Sequence of the target, the chemotaxis protein CheW from a Deltaproteobacteria bacterium: MASPWLRFKIGDSACAIPLHAVVEVTSAGTPRLIPLVPLRVGGILNVRGEPLPVVNGGVVLSDQPSDIHRHVIVLEHEHARIGILVGHVSRIERTMPSTPADDDAAMSCAHVRWVTDGDERLGLVDPEALFQRATELLTEQRPLMGEEPCQSVF

Sequence of the starting design, a 92-residue minibinder: GKEKRKAMMSLFFTGVKLYWGYQQSKRRYLKAKKKGGSKKELERYRRIARRYIKLILKAEYIMERIKNGEDFDFKKATREAVRLYKEFMKEI

The two are predicted to dock like this:
Amino acid sequence: MASPWLRFKIGDSACAIPLHAVVEVTSAGTPRLIPLVPLRVGGILNVRGEPLPVVNGGVVLSDQPSDIHRHVIVLEHEHARIGILVGHVSRIERTMPSTPADDDAAMSCAHVRWVTDGDERLGLVDPEALFQRATELLTEQRPLMGEEPCQSVF
Amino acid sequence: GKEKRKAMMSLFFTGVKLYWGYQQSKRRYLKAKKKGGSKKELERYRRIARRYIKLILKAEYIMERIKNGEDFDFKKATREAVRLYKEFMKEI
């Protein structure tokens, strides 16, 4: 039986991720600042009282920040969770294109492969690679405390 | 390798939780100060915030050593991340 896929939007771009990799989908709130991480890149959401690091889906999947996020897709890898801010989670599809007509190598990378689905472009997400890339994006910034918080603890 | 990446992920996610705790302590301090809270209450929130900062700096120091390629026991680093998380749980 083919694994179902969760379909979602990043700006005007359609994407899909294998459903088995999704812990949950929840409403996006307003992310809070991680020190030295620009909010356009990522932040922290409060999900039922627990902090969840999140990244902008447009930044990680298409190199362009998206300004509108209605949902967060929660991924888990090795007992850690990260959220991907997306525009809209639309539906679950039972099958995805198994034979891409054309691969856009210029837009494709380890965590997303861009293919043609009918008349539309579709980003096929590799969940483990996406988790790793999102974590790298957040950790590539300055350390969490930087210099500023150390100098002025009240 | 795999052990290095696991250590870095553990330290990062623990650091996020510690930073969240620091921000909650800071918010409680500012809220109490605005309401005219006692010096004892304000100092309690300061002490908690300082504890979180100390733990965050420990995690960041280990992450920096790993990034710099120092000869490091990655399994020990993962255990330290777990220990720092347990310190966070005591402050909650």
């Amino acid at each position: 039986m083919a694994s179902p896929w969760l379909r979602f939007k990043i700006g005007d771009s359609a994407c899909a991720i294998p459903l088995h990799a999704v812990v949950e989908v929840t409403s996006a709130g307003t992310p809070r600042l991680i020190p030295l991480v620009p909010l356009r890149v990522g932040g922290i959401l409060n999900v039922r009282g627990e902090p969840l690091p999140v990244v902008n889906g447009g930044v990680v999947l298409s190199d362009q920040p998206s300004d509108i996020h209605r949902h967060v897709i929660v991924l888990e890898h090795e007992h850690a969770r990260i959220g991907i801010l997306v525009g809209h989670v639309s539906r679950i599809e039972r099958t995805m294109p198994s034979t891409p007509a054309d691969d856009d190598a210029a837009m494709s990378c380890a965590h997303v492969r861009w293919v043609t689905d009918g008349d539309e472009r579709l980003g096929l997400v590799d969940p483990e690679a996406l988790f790793q890339r999102a974590t790298e994006l957040l950790t590539e910034q300055r350390p969490l405390m930087g210099e500023e918080p150390c100098q002025s603890v009240f | 390798g795999k052990e290095k990446r696991k250590a870095m992920m553990s330290l990062f996610f623990t650091g996020v939780k510690l930073y969240w705790g620091y921000q909650q302590s800071k918010r409680r301090y500012l809220k109490a100060k605005k309401k005219g809270g006692s010096k004892k209450e304000l100092e309690r929130y300061r002490r908690i915030a300082r504890r979180y900062i100390k733990l965050i700096l420990k995690a960041e120091y280990i992450m920096e050593r790993i990034k710099n390629g120092e000869d490091f026991d990655f399994k020990k680093a993962t255990r330290e991340a777990v220990r720092l998380y347990k310190e966070f749980m005591k402050e909650i």

The site on CheW comprised strand residues (Ile44, Asn46, Pro51, Pro53 and Ala80 to Ile82), a loop from Arg32 to Val37, a helix running from Phe131 to Thr139, and the C-terminal tail ending at Phe154. All structures and binding effects described here, however plausible, were computed and not measured. Each candidate carried one substitution in the binder and was compared with the running best. Initially this was the starting design, which could not be placed on the target with confidence.

## Candidate 1

Tyr19→Asn replaced an aromatic residue in binder helix 1, whose contacts were unknown for lack of a reliable pose. Predicted binding was weaker. The placement stayed uncertain, although a small polar amide would offer less surface for burial than the ring.

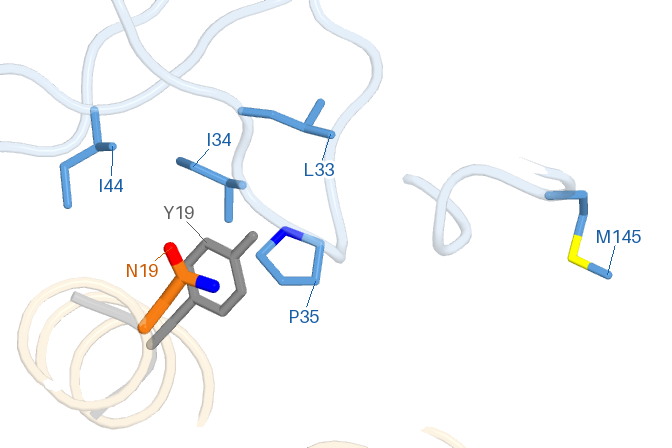
Tyr19→Asn with target Leu33, Ile34, Pro35 and Ile44, showing the old side chain in gray, the new one in orange and target residues in blue. Each close-up shows one of several predicted models, with close polar atoms joined by dashes; some don't hold up in repeat predictions, and the text doesn't count them.

## Candidate 2

Tyr19→Leu put an aliphatic side chain at the same position. Predicted affinity decreased. No dependable pose emerged, but the result suggested that hydrophobicity alone could not replace tyrosine.

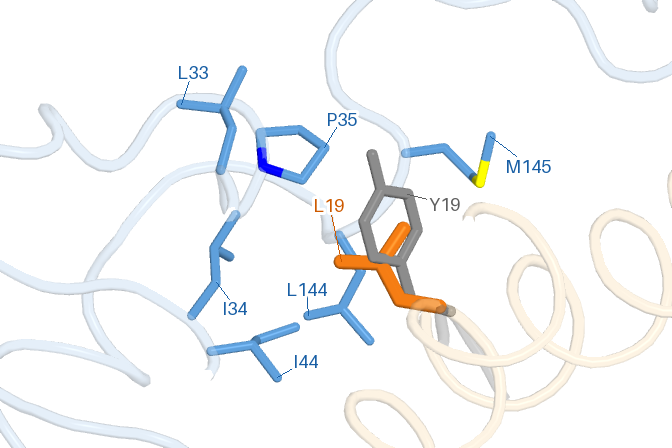
Tyr19→Leu with target Ile34, Pro35, Ile44 and Met145.

## Candidate 3

Gln23→Tyr exchanged an amide for a ring one turn further along helix 1, where no partner could be assigned. The modelled interaction was essentially unchanged. The binder still lacked a settled position, and glutamine was retained.

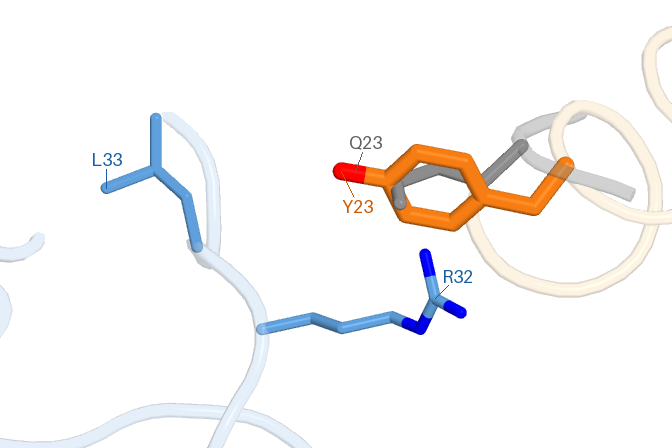
Gln23→Tyr with target Arg32 and Leu33.

## Candidate 4

Arg50→Ile removed a positive charge from binder helix 2, at a position with no established contacts. The substitution was predicted to destabilize the complex. Both poses were too uncertain to explain why.

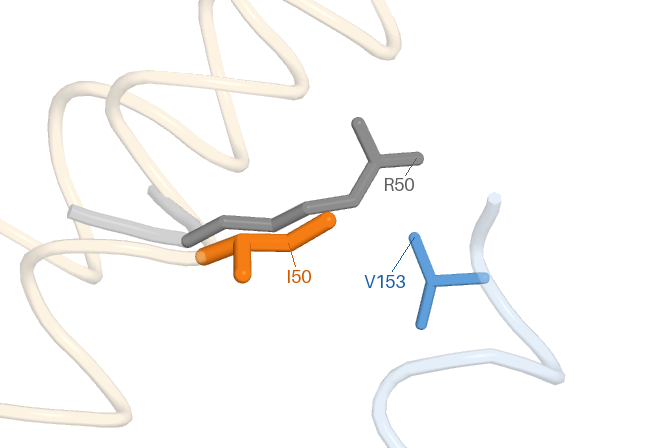
Arg50→Ile with target Val153.

## Candidate 5

Tyr19→Arg introduced a long, cationic side chain in place of the helix 1 tyrosine. The modelled interaction got weaker, and the pose remained unresolved. Since asparagine, leucine and arginine all fell short, the position probably favored a broad aromatic ring.

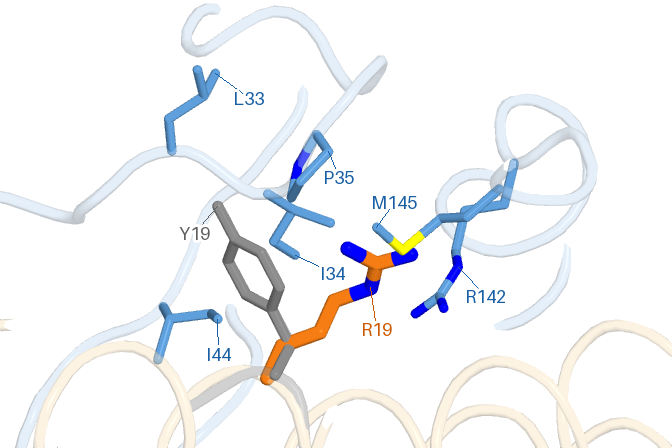
Tyr19→Arg with target Ile34, Pro35, Ile44 and Arg142.

## Candidate 6

Phe13→Ile swapped a ring in helix 1, whose partners were undefined, for a β-branched side chain. This was predicted to diminish binding. No contacts could be trusted afterward, though isoleucine may have lacked the reach and flat shape of phenylalanine.

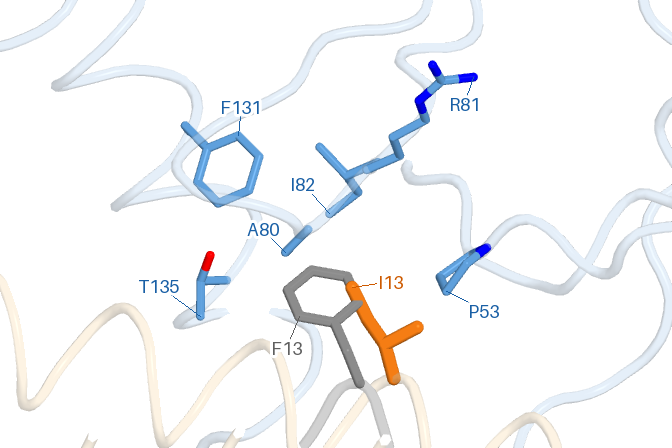
Phe13→Ile with target Pro53, Ala80, Ile82 and Phe131.

## Candidate 7

Phe13→Trp enlarged the same ring to an indole. Predicted affinity decreased. The pose was again unreliable, but losses with both a smaller and a larger residue suggested a fairly specific shape requirement.

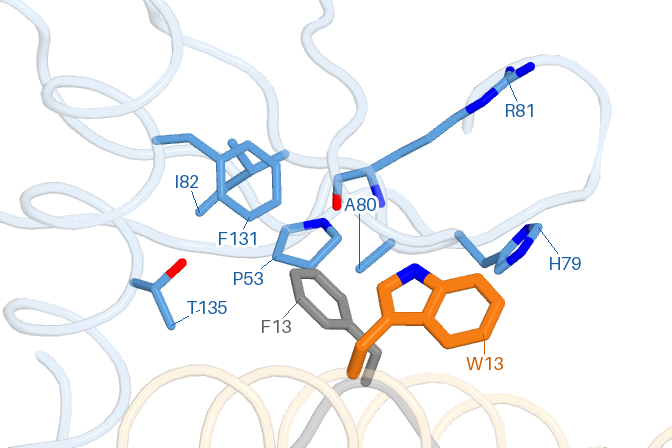
Phe13→Trp with target Pro53, Ala80, Arg81 and Ile82.

## Candidate 8

Leu57→Phe added aromatic bulk to helix 2, where the leucine had no assignable partner. Predicted binding was weaker. Without a credible placement of the binder, the cause stayed open.

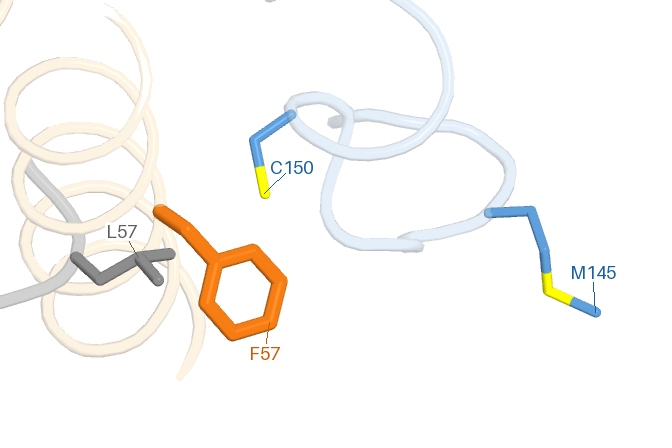
Leu57→Phe with target Met145 and Cys150.

## Candidate 9

Arg5→Asn shortened and neutralized a residue of unknown contacts near the start of helix 1. The modelled interaction got weaker. The pose was still undefined, although the poorer helix propensity of asparagine may have contributed.

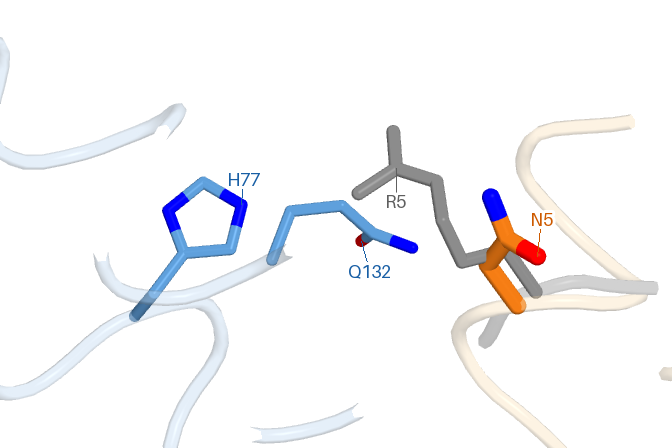
Arg5→Asn with target His77 and Gln132.

## Candidate 10

Arg46→Ile replaced a charged residue of helix 2, also without established contacts, with a hydrophobic one. Predicted affinity stayed about level. The placement remained uncertain, and the starting design was still the running best.

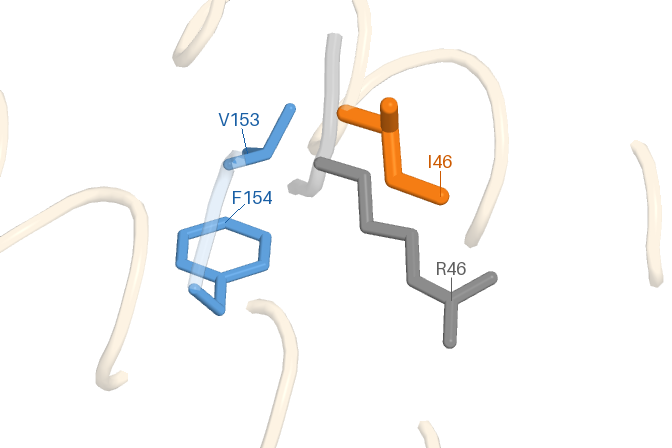
Arg46→Ile with target Val153 and Phe154.

## Candidate 11

Ile53→Arg installed a long, positive side chain in helix 2, where the isoleucine had no known partner. The substitution was predicted to stabilize the complex and was carried forward. The binder now had a well-defined pose, with Arg53 lying against target Cys150. Arginine's reach and charge plausibly suited this part of the tail, which includes the acidic Glu147 and Glu148, although only packing was evident in this model.

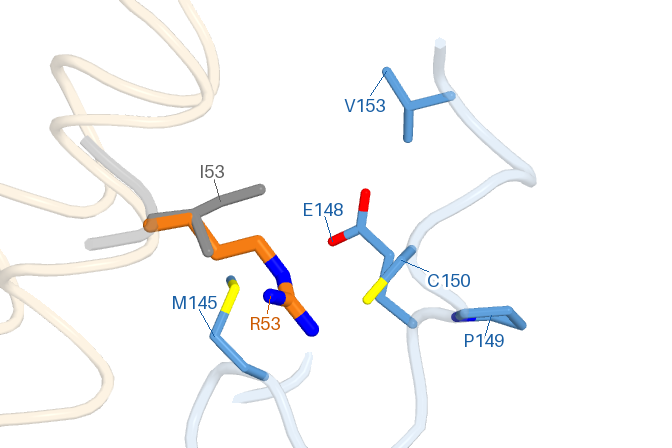
Ile53→Arg with target Glu148, Pro149 and Cys150.

## Candidate 12

Glu43→Arg reversed a charge in helix 2 at a residue that made no persistent contact with the target. Predicted binding was much the same. The arginine found no lasting partner either, consistent with a position outside the interface, and it was not kept.

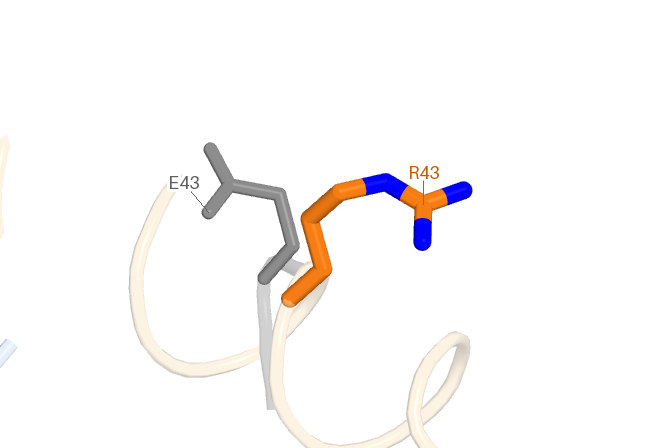
Glu43→Arg, with no target residue close enough to be drawn.

## Candidate 13

Phe12→Lys altered a helix 1 residue that rested against target Pro53, Leu138 and Thr139. Predicted affinity decreased sharply. The binder lost its defined pose, most likely because a flexible, charged chain could not fill a largely nonpolar patch and would be costly to bury there.

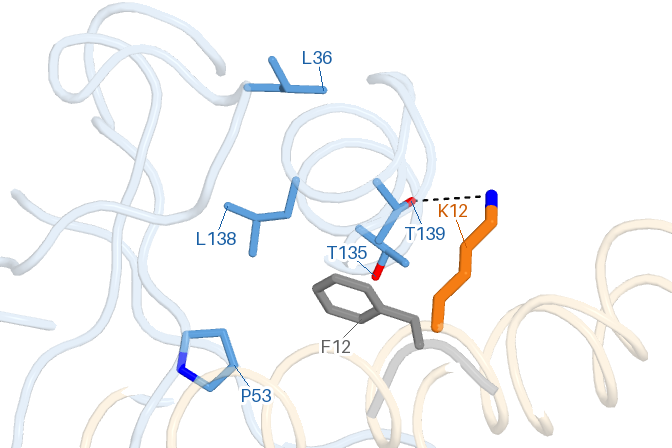
Phe12→Lys with target Pro53, Leu138 and Thr139.

## Candidate 14

Phe13→Tyr added a hydroxyl to a ring that, in the running best, contacted target Pro53 and Ala80. The substitution was predicted to destabilize the complex. The pose became uncertain again. Together with the isoleucine and tryptophan results, this suggested a snug, nonpolar space matched to phenylalanine.

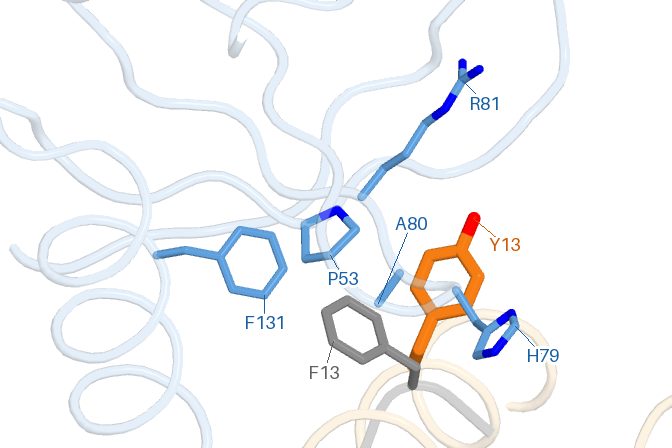
Phe13→Tyr with target Pro53, Ala80 and Arg81.

## Candidate 15

Gly15→Tyr placed a large side chain in helix 1, where the glycine only grazed target Leu144. The modelled interaction got much stronger, and this candidate became the running best. Tyr15 packed against Ile34 and Leu36 of the target loop. Neighboring binder residues also gained target partners: Phe12 reached Val37, Phe13 reached Ile82, and Val16 met Pro51. The ring probably filled a gap over the hydrophobic loop and seated the whole helix more closely, while replacing glycine may also have steadied the helix.

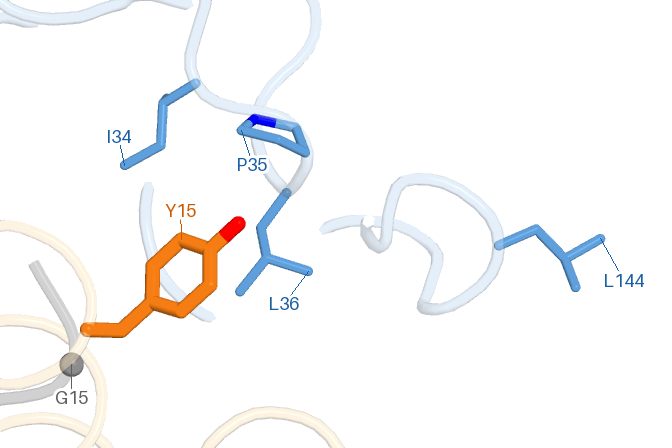
Gly15→Tyr with target Ile34, Pro35, Leu36 and Leu144.

## Candidate 16

Arg46→Lys kept the charge of a helix 2 residue that packed against target Phe154 and hydrogen-bonded to its backbone. Predicted affinity hardly moved, so arginine stayed. Lysine preserved the packing but not the hydrogen bond. Elsewhere, binder Asn68 gained a hydrogen bond to target Arg142, while binder Tyr22 lost contact with Phe154. These shifts may have offset one another, although the similarly neutral isoleucine result suggested that the position was simply tolerant.

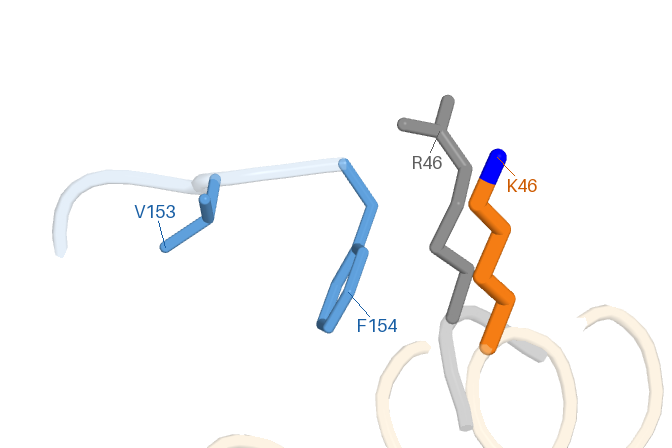
Arg46→Lys with target Val153 and Phe154.

## Candidate 17

Tyr15→Asp put a short, acidic residue in place of the ring covering target Ile34 and Leu36. This was predicted to diminish binding greatly. No reliable pose survived. Aspartate, like glycine, presumably left the hydrophobic loop uncovered, and it also brought a charge next to nonpolar side chains.

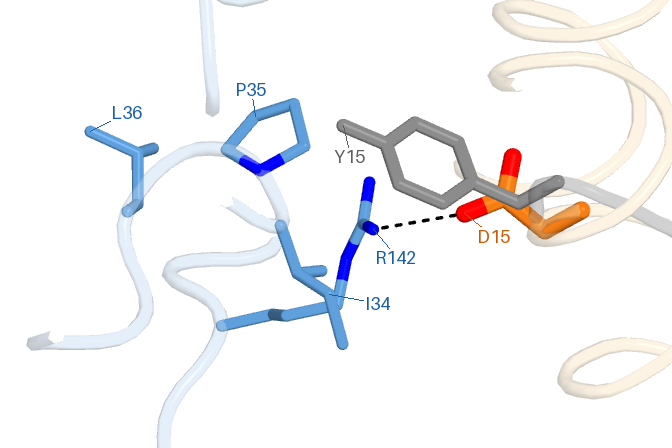
Tyr15→Asp with target Ile34, Pro35 and Leu36.

## Candidate 18

Glu60→Gln neutralized a helix 2 residue that lay against target Leu36. The substitution was predicted to boost binding and was kept. Gln60 retained the Leu36 contact and added target Pro149. In addition, binder Leu57 met Pro149, binder Tyr15 reached Pro35, and binder Arg53 formed a salt bridge with target Glu148. Removing the negative charge probably let the acidic tail settle against helix 2, and a neutral amide would also be easier to bury beside leucine and proline.

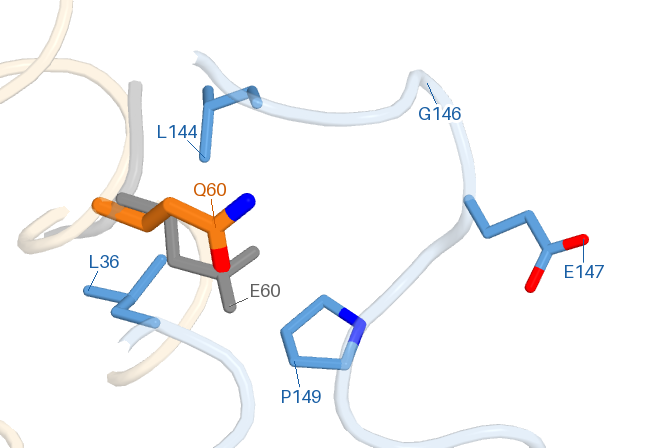
Glu60→Gln with target Leu36, Glu147 and Pro149.

## The final design

The best design overall combined Gly15→Tyr + Ile53→Arg + Glu60→Gln. Its predicted binding was far stronger than that of the starting design, and its interface was modelled with confidence.

Final sequence: GKEKRKAMMSLFFTYVKLYWGYQQSKRRYLKAKKKGGSKKELERYRRIARRYRKLILKAQYIMERIKNGEDFDFKKATREAVRLYKEFMKEI

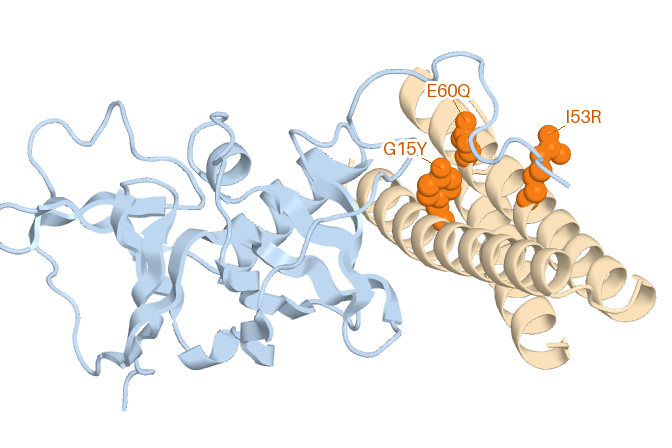
The whole final complex, with the target in pale blue, the binder in pale orange and the side chains that differ from the start as orange spheres.

## What the predictions favor

The predictions favored a hydrophobic, aromatic-rich face on binder helix 1. Phe12 contacted target Ile34, Val37, Pro53, Leu138 and Thr139, while Phe13 covered Pro53 and Ala80 to Ile82. Tyr15 lay over the target loop from Ile34 to Leu36, and Tyr19 touched Pro35, Ile44 and Cys150. Position 13 preferred phenylalanine to every alternative tried, and position 19 preferred tyrosine, though it was tested only before the pose was defined. Binder Met8, Met9, Val16 and Trp20 extended this face but were never varied.

Along helix 2, the models favored side chains compatible with the target's acidic tail: a long cation at position 53 to pair with Glu148 and lie against Cys150, and a neutral amide at position 60 beside Leu36 and Pro149. Leucine was preferred to phenylalanine at position 57, and arginine to isoleucine at 50 and to asparagine at 5, although these comparisons also lacked a reliable pose. Positions 23, 43 and 46 tolerated the substitutions tried.

Above all, the predictions argued against lysine at position 12 or aspartate at 15, where a charge would face nonpolar target surface. They also disfavored leaving position 15 without a side chain, reshaping the ring at 13, removing the ring at 19, and keeping a negative charge at 60.